The target is a YwqK family antitoxin of a toxin-antitoxin system from Nocardiopsaceae.

Target sequence: MKRVRDDEVDGDEFGTLLYEGEPFTGEVVEAAPSGQIISLMTYKDGYEDGPWLEWYPDGSPRIEGQNVFGKGAVGRWREWYSNGQLAKDQEFDERGNEISRRQWDEDGNLVEDVMYRK

Starting nanobody, numbered sequentially along the chain: QVQLQESGGGLVQAGDSLRLSCAASGRTSDISYMGWFRQAPGKEREFVAASASTTRYADSVKGRFTISRNNAKNTVYLQMNSLKPEDTAVYYCVAVVFRDPRRPYIYLSIYYWGQGTQVTVSS

In silico complex, binder last:
């Protein structure tokens, strides 16, 4: 799979990711000044498809999820604060619809808990 | 959260026209663009048309399909002319919200999908 840096890509008003003027298929990576990879974002034909991973500069997870071309977010998506506390936990069905979401503050207190009927 | 309601599908003959509608409700001010995808039996879902400040079409429908919007109703339409049997598919409306950009040119797109409306074109 082709991998390119975040500073090598462009976008358009529809959010299509372009590499050298063409819709991109592959992985886009961002690195902190230290060289630590802090983002790995996967695309197919300029749309999000595959893993979507982000880290804090110390290597701890920040965002973990996945997309499917033509559907968007699917399955479980999680986000953490830099202190390691889980901040958001979402579930998307196989059609790309959010079915649940929980959120916490930095101290670990639950501040939102939503279930959608589908 | 955005909810979408499609309408206008049906069974028609080759050469006929159909107009699909999709109305958005909920947090509609967050919508970056609306559009249409379709999925034929045994095929992957494919892009058809999208409307923002400009419009975009898949090559296979360019010149035959027209997307338009009524912003006051948060409604997008797909006028499908000169329909062919290969246009047979479930047509899905989509509303796309860009998550706040943290980097130039990189957005996480959040997709909200309708239930789909069947379009069947007989030869």
């Amino acid at each position: 799979m082709k991998r390119v840096r975040d500073d090598e890509v462009d976008g358009d008003e529809f959010g299509t990711l372009l590499y050298e003027g063409e819709p991109f298929t592959g992985e886009v990576v961002e690195a902190a000044p230290s060289g630590q990879i802090i983002s790995l974002m996967t695309y197919k034909d300029g749309y999000e498809d595959g893993p979507w991973l982000e880290w804090y500069p110390d290597g701890s997870p920040r965002i973990e999820g996945q997309n499917v071309f033509g559907k968007g977010a699917v399955g479980r998506w999680r986000e953490w604060y830099s202190n390691g506390q889980l901040a958001k936990d979402q579930e998307f069905d196989e059609r790309g619809n959010e079915i649940s979401r929980r959120q916490w503050d930095e101290d670990g207190n639950l501040v939102e808990d939503v279930m959608y009927r589908k | 959260q955005v909810q979408l309601q499609e309408s206008g599908g049906g069974l028609v003959q080759a050469g006929d026209s159909l107009r699909l509608s999709c109305a958005a409700s909920g947090r509609t001010s967050d919508i970056s663009y609306m559009g249409w995808f379709r999925q034929a039996p045994g095929k992957e879902r494919e892009f058809v048309a999208a409307s923002a400040s400009t419009t975009r079409y898949a090559d296979s429908v360019k010149g035959r399909f027209t997307i338009s919007r009524n912003n006051a109703k948060n409604t997008v339409y797909l006028q499908m002319n000169s329909l062919k049997p290969e246009d047979t598919a479930v047509y899905y409306c989509v509303a796309v919200v860009f998550r706040d950009p943290r980097r130039p040119y990189i957005y996480l797109s959040i997709y909200y999908w309708g239930q789909g409306t069947q379009v069947t074109v007989s030869s």

All structures and changes in binding reported here are predicted, not measured.

## Step 1: F98S

What F98S does to predicted binding is weaken it greatly. In CDR3 of the binder, F98 lies against target residues E13, F14 and G15. Serine yields no reliable model of the complex, which suggests that a small polar group cannot replace the ring's broad packing surface. The starting design is retained.

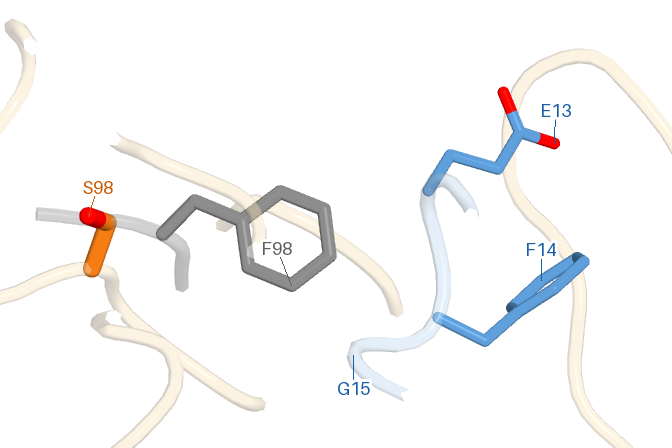
F98S beside target E13, F14 and G15, with the old side chain in gray, the new one in orange and target residues in blue. Throughout, dashed lines are the polar contacts of just the one model drawn; the text counts only contacts that most of the models share.

## Step 2: S53T

If we introduce S53T, predicted binding holds steady. Serine and threonine at this CDR2 position both hydrogen bond to target E13 through backbone and side chain, consistent with their shared hydroxyl. Binder A52 gains packing against E13, while binder R103 loses packing against target E30. The substitution is not kept.

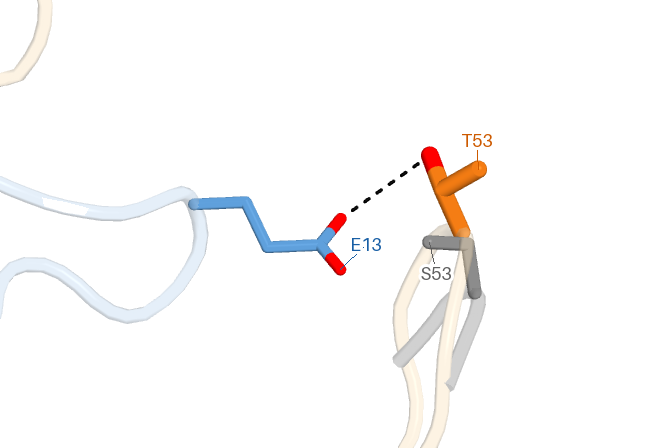
S53T beside target E13.

## Step 3: Y111L

Our model estimates that Y111L sharply diminishes binding. Y111, in CDR3, rests on target K71 and G72, and with leucine the binder cannot be placed confidently. A flat ring probably covers the exposed glycine backbone and the lysine's hydrocarbon stem better than a branched side chain does. Y111 stays.

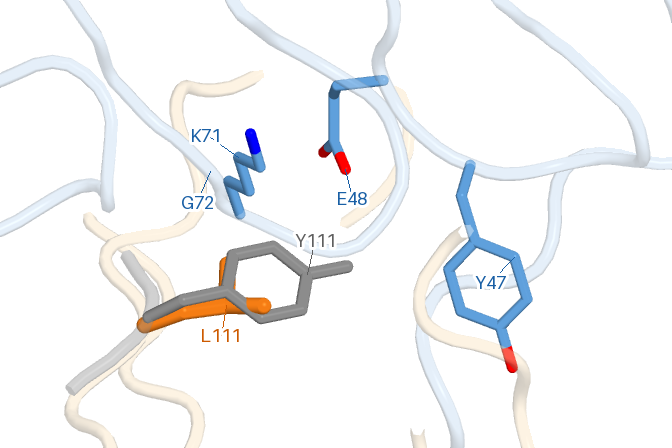
Y111L with target Y47, E48, K71 and G72.

## Step 4: Y107L+Y111R

With Y107L+Y111R in place, the target is predicted to be engaged far worse than by the best design so far. Binder Y107, also in CDR3, only grazes target Y43, E48 and W52, whereas Y111 packs against K71 and G72. No dependable complex emerges. Losing the Y111 ring and placing a positive charge near K71 is a plausible cause, but the two substitutions cannot be separated. Both are dropped.

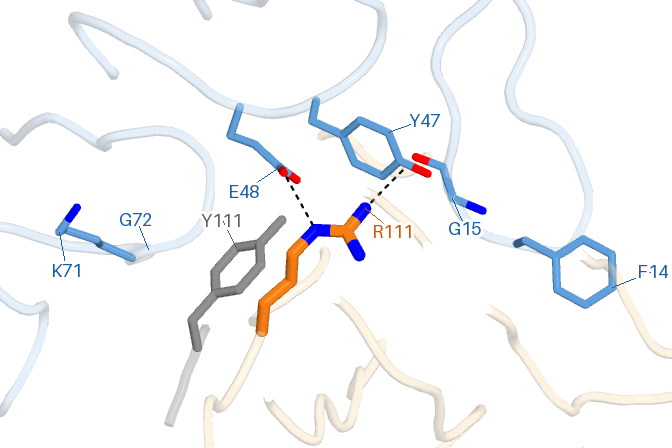
Y111R with target F14, G15, Y47, E48, K71 and G72.

## Step 5: L108I

Carrying L108I, the binder is expected to bind much like the best design so far. In CDR3, L108 contacts target W52 and W77, while isoleucine retains only W52. Binder I106 also reaches W52, and Y111 gains a hydrogen bond to target E48. Meanwhile, S109 loses its backbone bond to E48, and F98 its packing against target E13. These shifts appear to cancel, and leucine is retained.

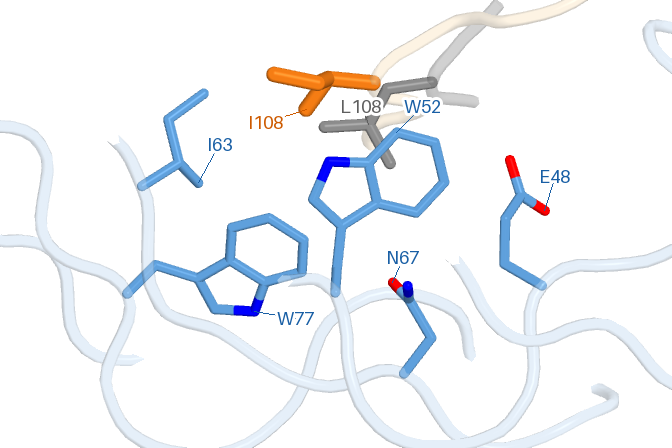
L108I with target E48, W52, I63, N67 and W77.

## Step 6: R56W

The R56W variant is predicted to bind the target far worse. R56, in CDR2, forms a salt bridge with target D12, packs against F14 and hydrogen bonds to T16. Tryptophan gives no trustworthy binding arrangement. It could in principle pack against F14, but it lacks the charge and flexible reach that probably let arginine serve all three partners. R56 stays.

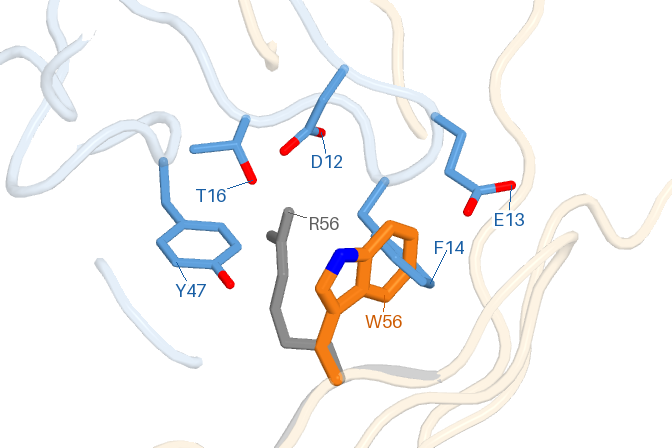
R56W, laid onto the earlier design's pose, with target D12, E13, F14, T16 and Y47.

## Step 7: Y107V

What Y107V does to computed binding is strengthen it. Like tyrosine, valine only brushes target Y43, E48 and W52, and it adds a marginal contact with G15. Binder A52 gains packing against target E13, while R103 and Y111 lose packing against target E30 and K71, respectively. These contacts do not explain the gain, although a compact, branched residue may suit the loop's shape. Y107V is carried forward.

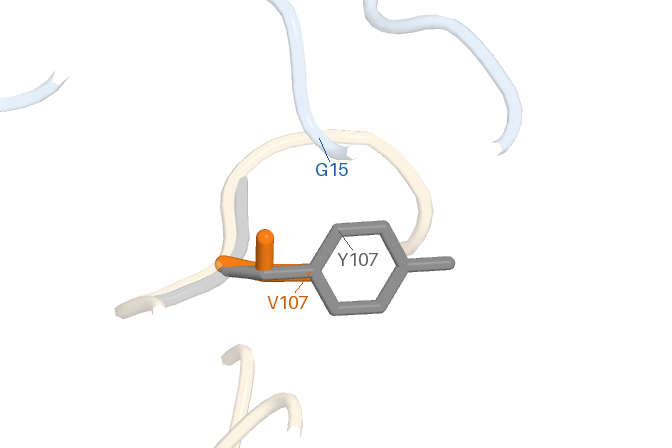
Y107V beside target G15.

## Step 8: A52Y+S109F

If we introduce A52Y+S109F, the prediction is much looser binding. Binder A52, in CDR2, sits against target E13 and F14, and S109, in CDR3, hydrogen bonds to target E48 through backbone and side chain. The variant has no reliable bound structure. Tyrosine may crowd position 52, and phenylalanine removes the hydroxyl at 109, but neither substitution is isolated. Neither is kept.

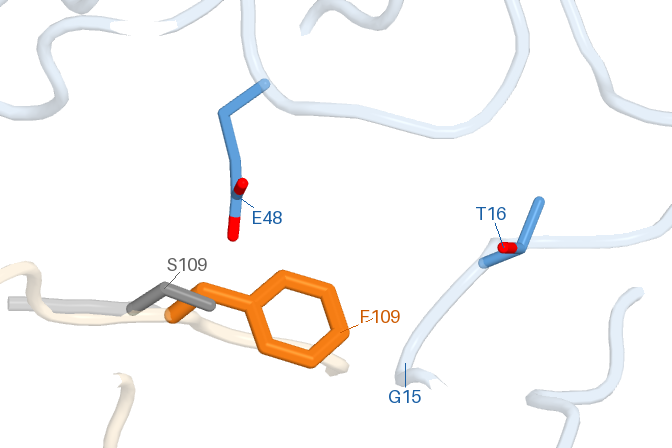
S109F with target G15, T16 and E48.

## Step 9: V107G

Our model estimates that V107G greatly reduces binding. Binder V107 has only light contact with target G15, Y43, E48 and W52, yet glycine leaves the complex without a confident model. Since glycine adds backbone flexibility, this position may matter more for holding CDR3 in shape than for touching the target. V107 stays.

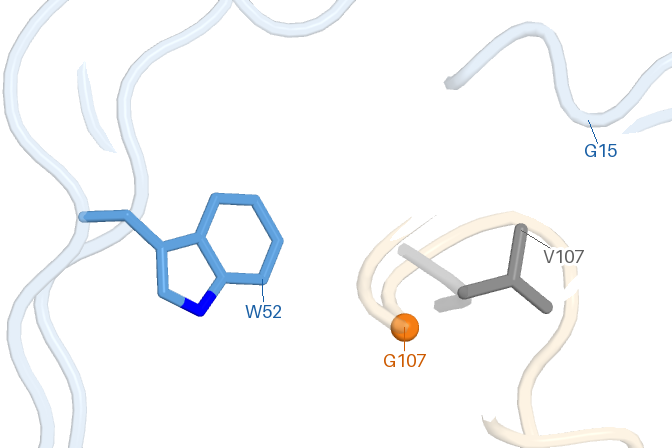
V107G with target G15 and W52.

## Step 10: S53G

With S53G in place, the target is predicted to be engaged about as well as by the best design so far. Glycine loses the side-chain hydrogen bond to target E13 but keeps the backbone one. Together with S53T, this suggests that the hydroxyl is dispensable and the backbone may supply the useful contact. Serine is retained.

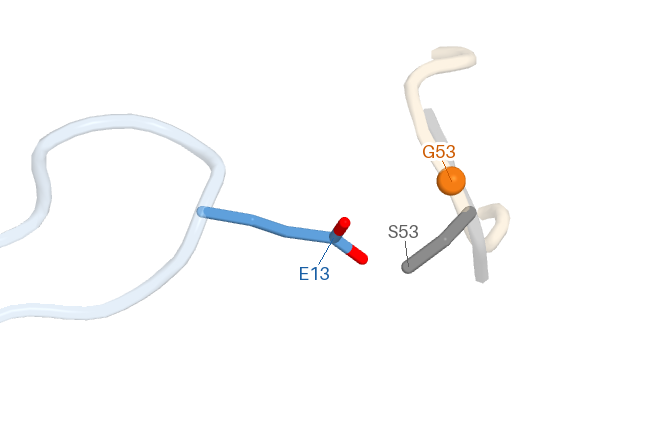
S53G beside target E13.

## Step 11: Y33H+R103N

Carrying Y33H+R103N, the binder is predicted to be weaker than the best design so far. In CDR1, histidine packs against target F14 as Y33 does. In CDR3, R103 forms salt bridges with target D6 and E30, whereas asparagine manages only a hydrogen bond to D6. Binder F98 also loses contact with target E13. Lost charge pairing is a likely explanation, though the smaller ring at 33 may contribute. Both substitutions are dropped.

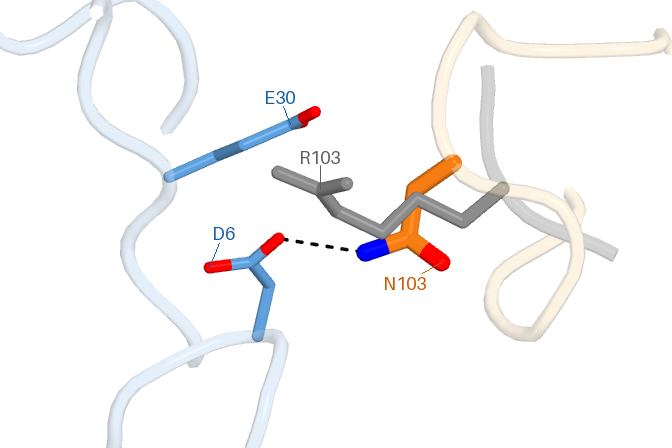
R103N with target D6 and E30.

## Step 12: F98L

The F98L variant is expected to bind the target worse. Leucine preserves packing against target F14 and G15 but loses E13, while binder Y111 regains contact with target K71. The decline is smaller than with serine in step 1, suggesting that hydrophobic bulk does part of the job and the aromatic ring does it better. F98 stays.

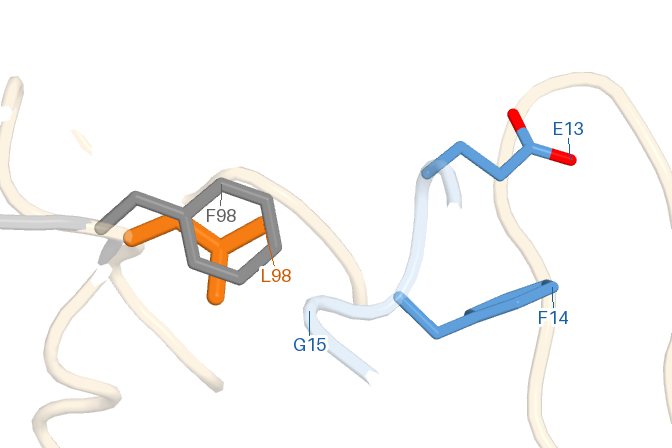
F98L with target E13, F14 and G15.

## Step 13: R102G

What R102G does to predicted binding is leave it about as it is. In CDR3, R102 forms salt bridges with target E30 and E54 but also lies against the like-charged R62. Glycine makes no persistent contact. Binder R103 now comes near R62, Y111 packs against target K71, and framework W113 hydrogen bonds to the backbone of target R95. Repulsion may offset much of what R102 gains from its salt bridges. The substitution is not kept.

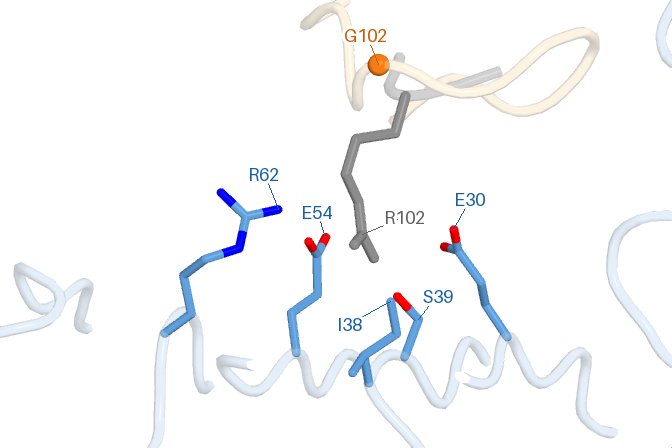
R102G with target E30, I38, S39, E54 and R62.

## Step 14: P101T

If we introduce P101T, the model predicts tighter binding. P101, in CDR3, has no lasting contact with the target, whereas threonine packs against target W52. The neighboring binder residue R102 gains packing against target I38 and hydrogen bonds to the backbones of I38 and W55. Removing proline's constraint may let the loop settle closer, so the benefit could come from both positions. P101T is carried forward with Y107V.

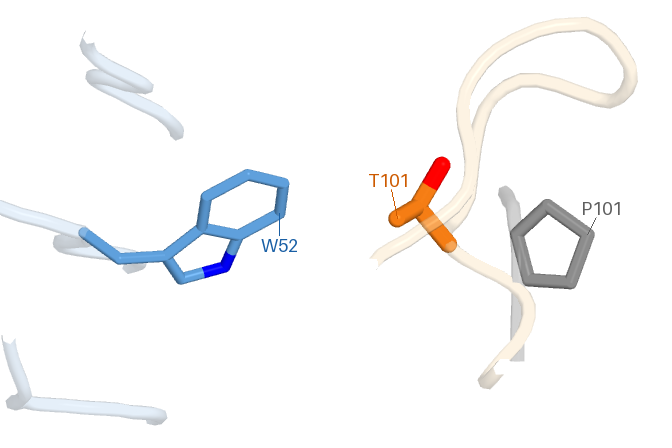
P101T beside target W52.

## Step 15: S53T

Our model estimates that S53T, now combined with P101T+Y107V, does not appreciably change binding. Threonine again preserves serine's backbone and side-chain hydrogen bonds to target E13, and binder W113 gains packing against target G96. As in step 2, the added methyl group seems to offer little. Serine is retained.

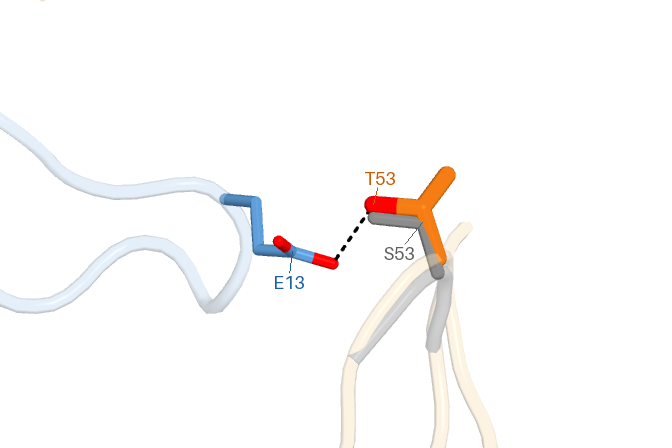
S53T next to target E13.

## Step 16: Y105H+S109H

With Y105H+S109H in place, the target is predicted to be engaged better than by the best design so far. In CDR3, Y105 merely skims target D10 and G11, whereas H105 hydrogen bonds to the backbone of D6 and packs against V9. Binder H109 keeps both kinds of hydrogen bond that serine makes to target E48, adds one to the backbone of F14, and packs against G15, Y47 and E48.

Elsewhere, binder R56 gains a hydrogen bond to target Y47, Y33 loses its bond to the F14 backbone, and A52 and F98 lose packing against E13. Histidine's ability to pack and hydrogen bond at once plausibly suits both sites, but the gain cannot be assigned to either alone. Both substitutions are carried forward.

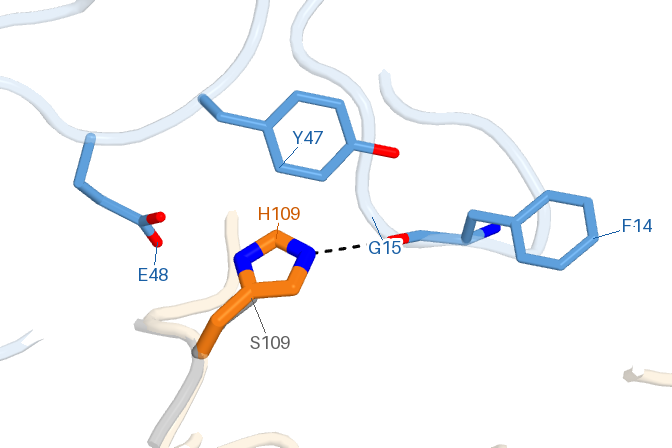
S109H with target F14, G15, Y47 and E48.

## Step 17: F98R

Carrying F98R, the binder is expected to be far weaker than the best design so far. F98 packs against target F14 and G15, whereas arginine gives up both and only grazes E13, without forming a salt bridge. Binder Y33 recovers its hydrogen bond to the F14 backbone, evidently too little to compensate. The site appears to need nonpolar packing despite the nearby acid. F98 stays.

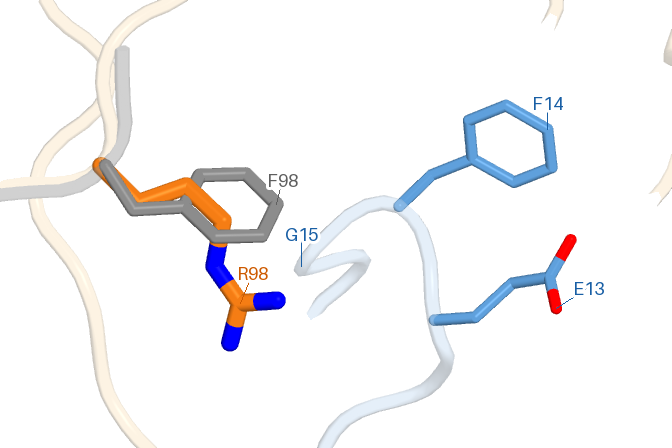
F98R with target E13, F14 and G15.

## Best design and what the predictions favor

The best design comes from step 16 and carries P101T+Y105H+Y107V+S109H, all in CDR3. It is predicted to bind far better than the starting design, with a confidently modelled interface.

Final sequence: QVQLQESGGGLVQAGDSLRLSCAASGRTSDISYMGWFRQAPGKEREFVAASASTTRYADSVKGRFTISRNNAKNTVYLQMNSLKPEDTAVYYCVAVVFRDTRRPHIVLHIYYWGQGTQVTVSS

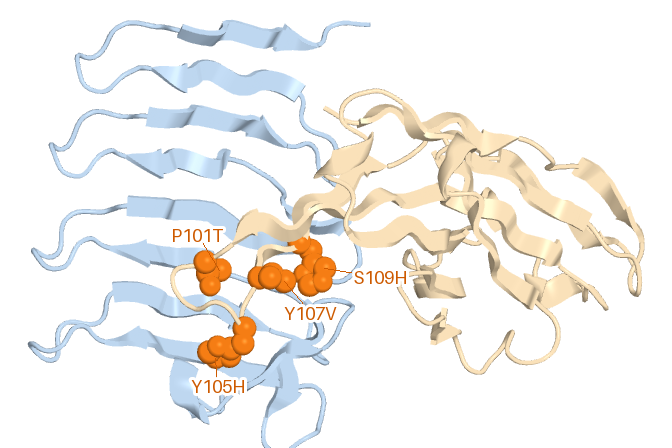
The final complex, with the target in pale blue, the binder in pale orange and the side chains that differ from the start as orange spheres.

The predictions favor a binder that encloses the target's D12 to T16 segment. They prefer phenylalanine at binder position 98, against target F14 and G15, and arginine at 56, reaching D12, F14, T16 and Y47. Aromatic Y111 is favored over target K71 and G72. Position 53 accepts serine, threonine or glycine, each keeping the backbone bond to target E13.

Elsewhere in CDR3, the predictions favor threonine over proline at 101, against target W52, and a compact valine at 107. Leucine and isoleucine serve about equally at 108. Histidines at 105 and 109 are favored as a pair, adding packing and hydrogen bonds around target D6, V9, F14 and E48. Arginine at 103 appears to suit the acidic D6 and E30, although it is never varied alone. R102, beside target R62, is dispensable before P101T and is not retested with its added contacts.

The predictions argue against serine, leucine or arginine at 98, tryptophan at 56, leucine at 111 and glycine at 107. They also disfavor Y107L+Y111R, A52Y+S109F and Y33H+R103N as pairs. Overall, they favor keeping the anchors at 56, 98 and 111 while refining lightly engaged CDR3 positions without making the loop too flexible.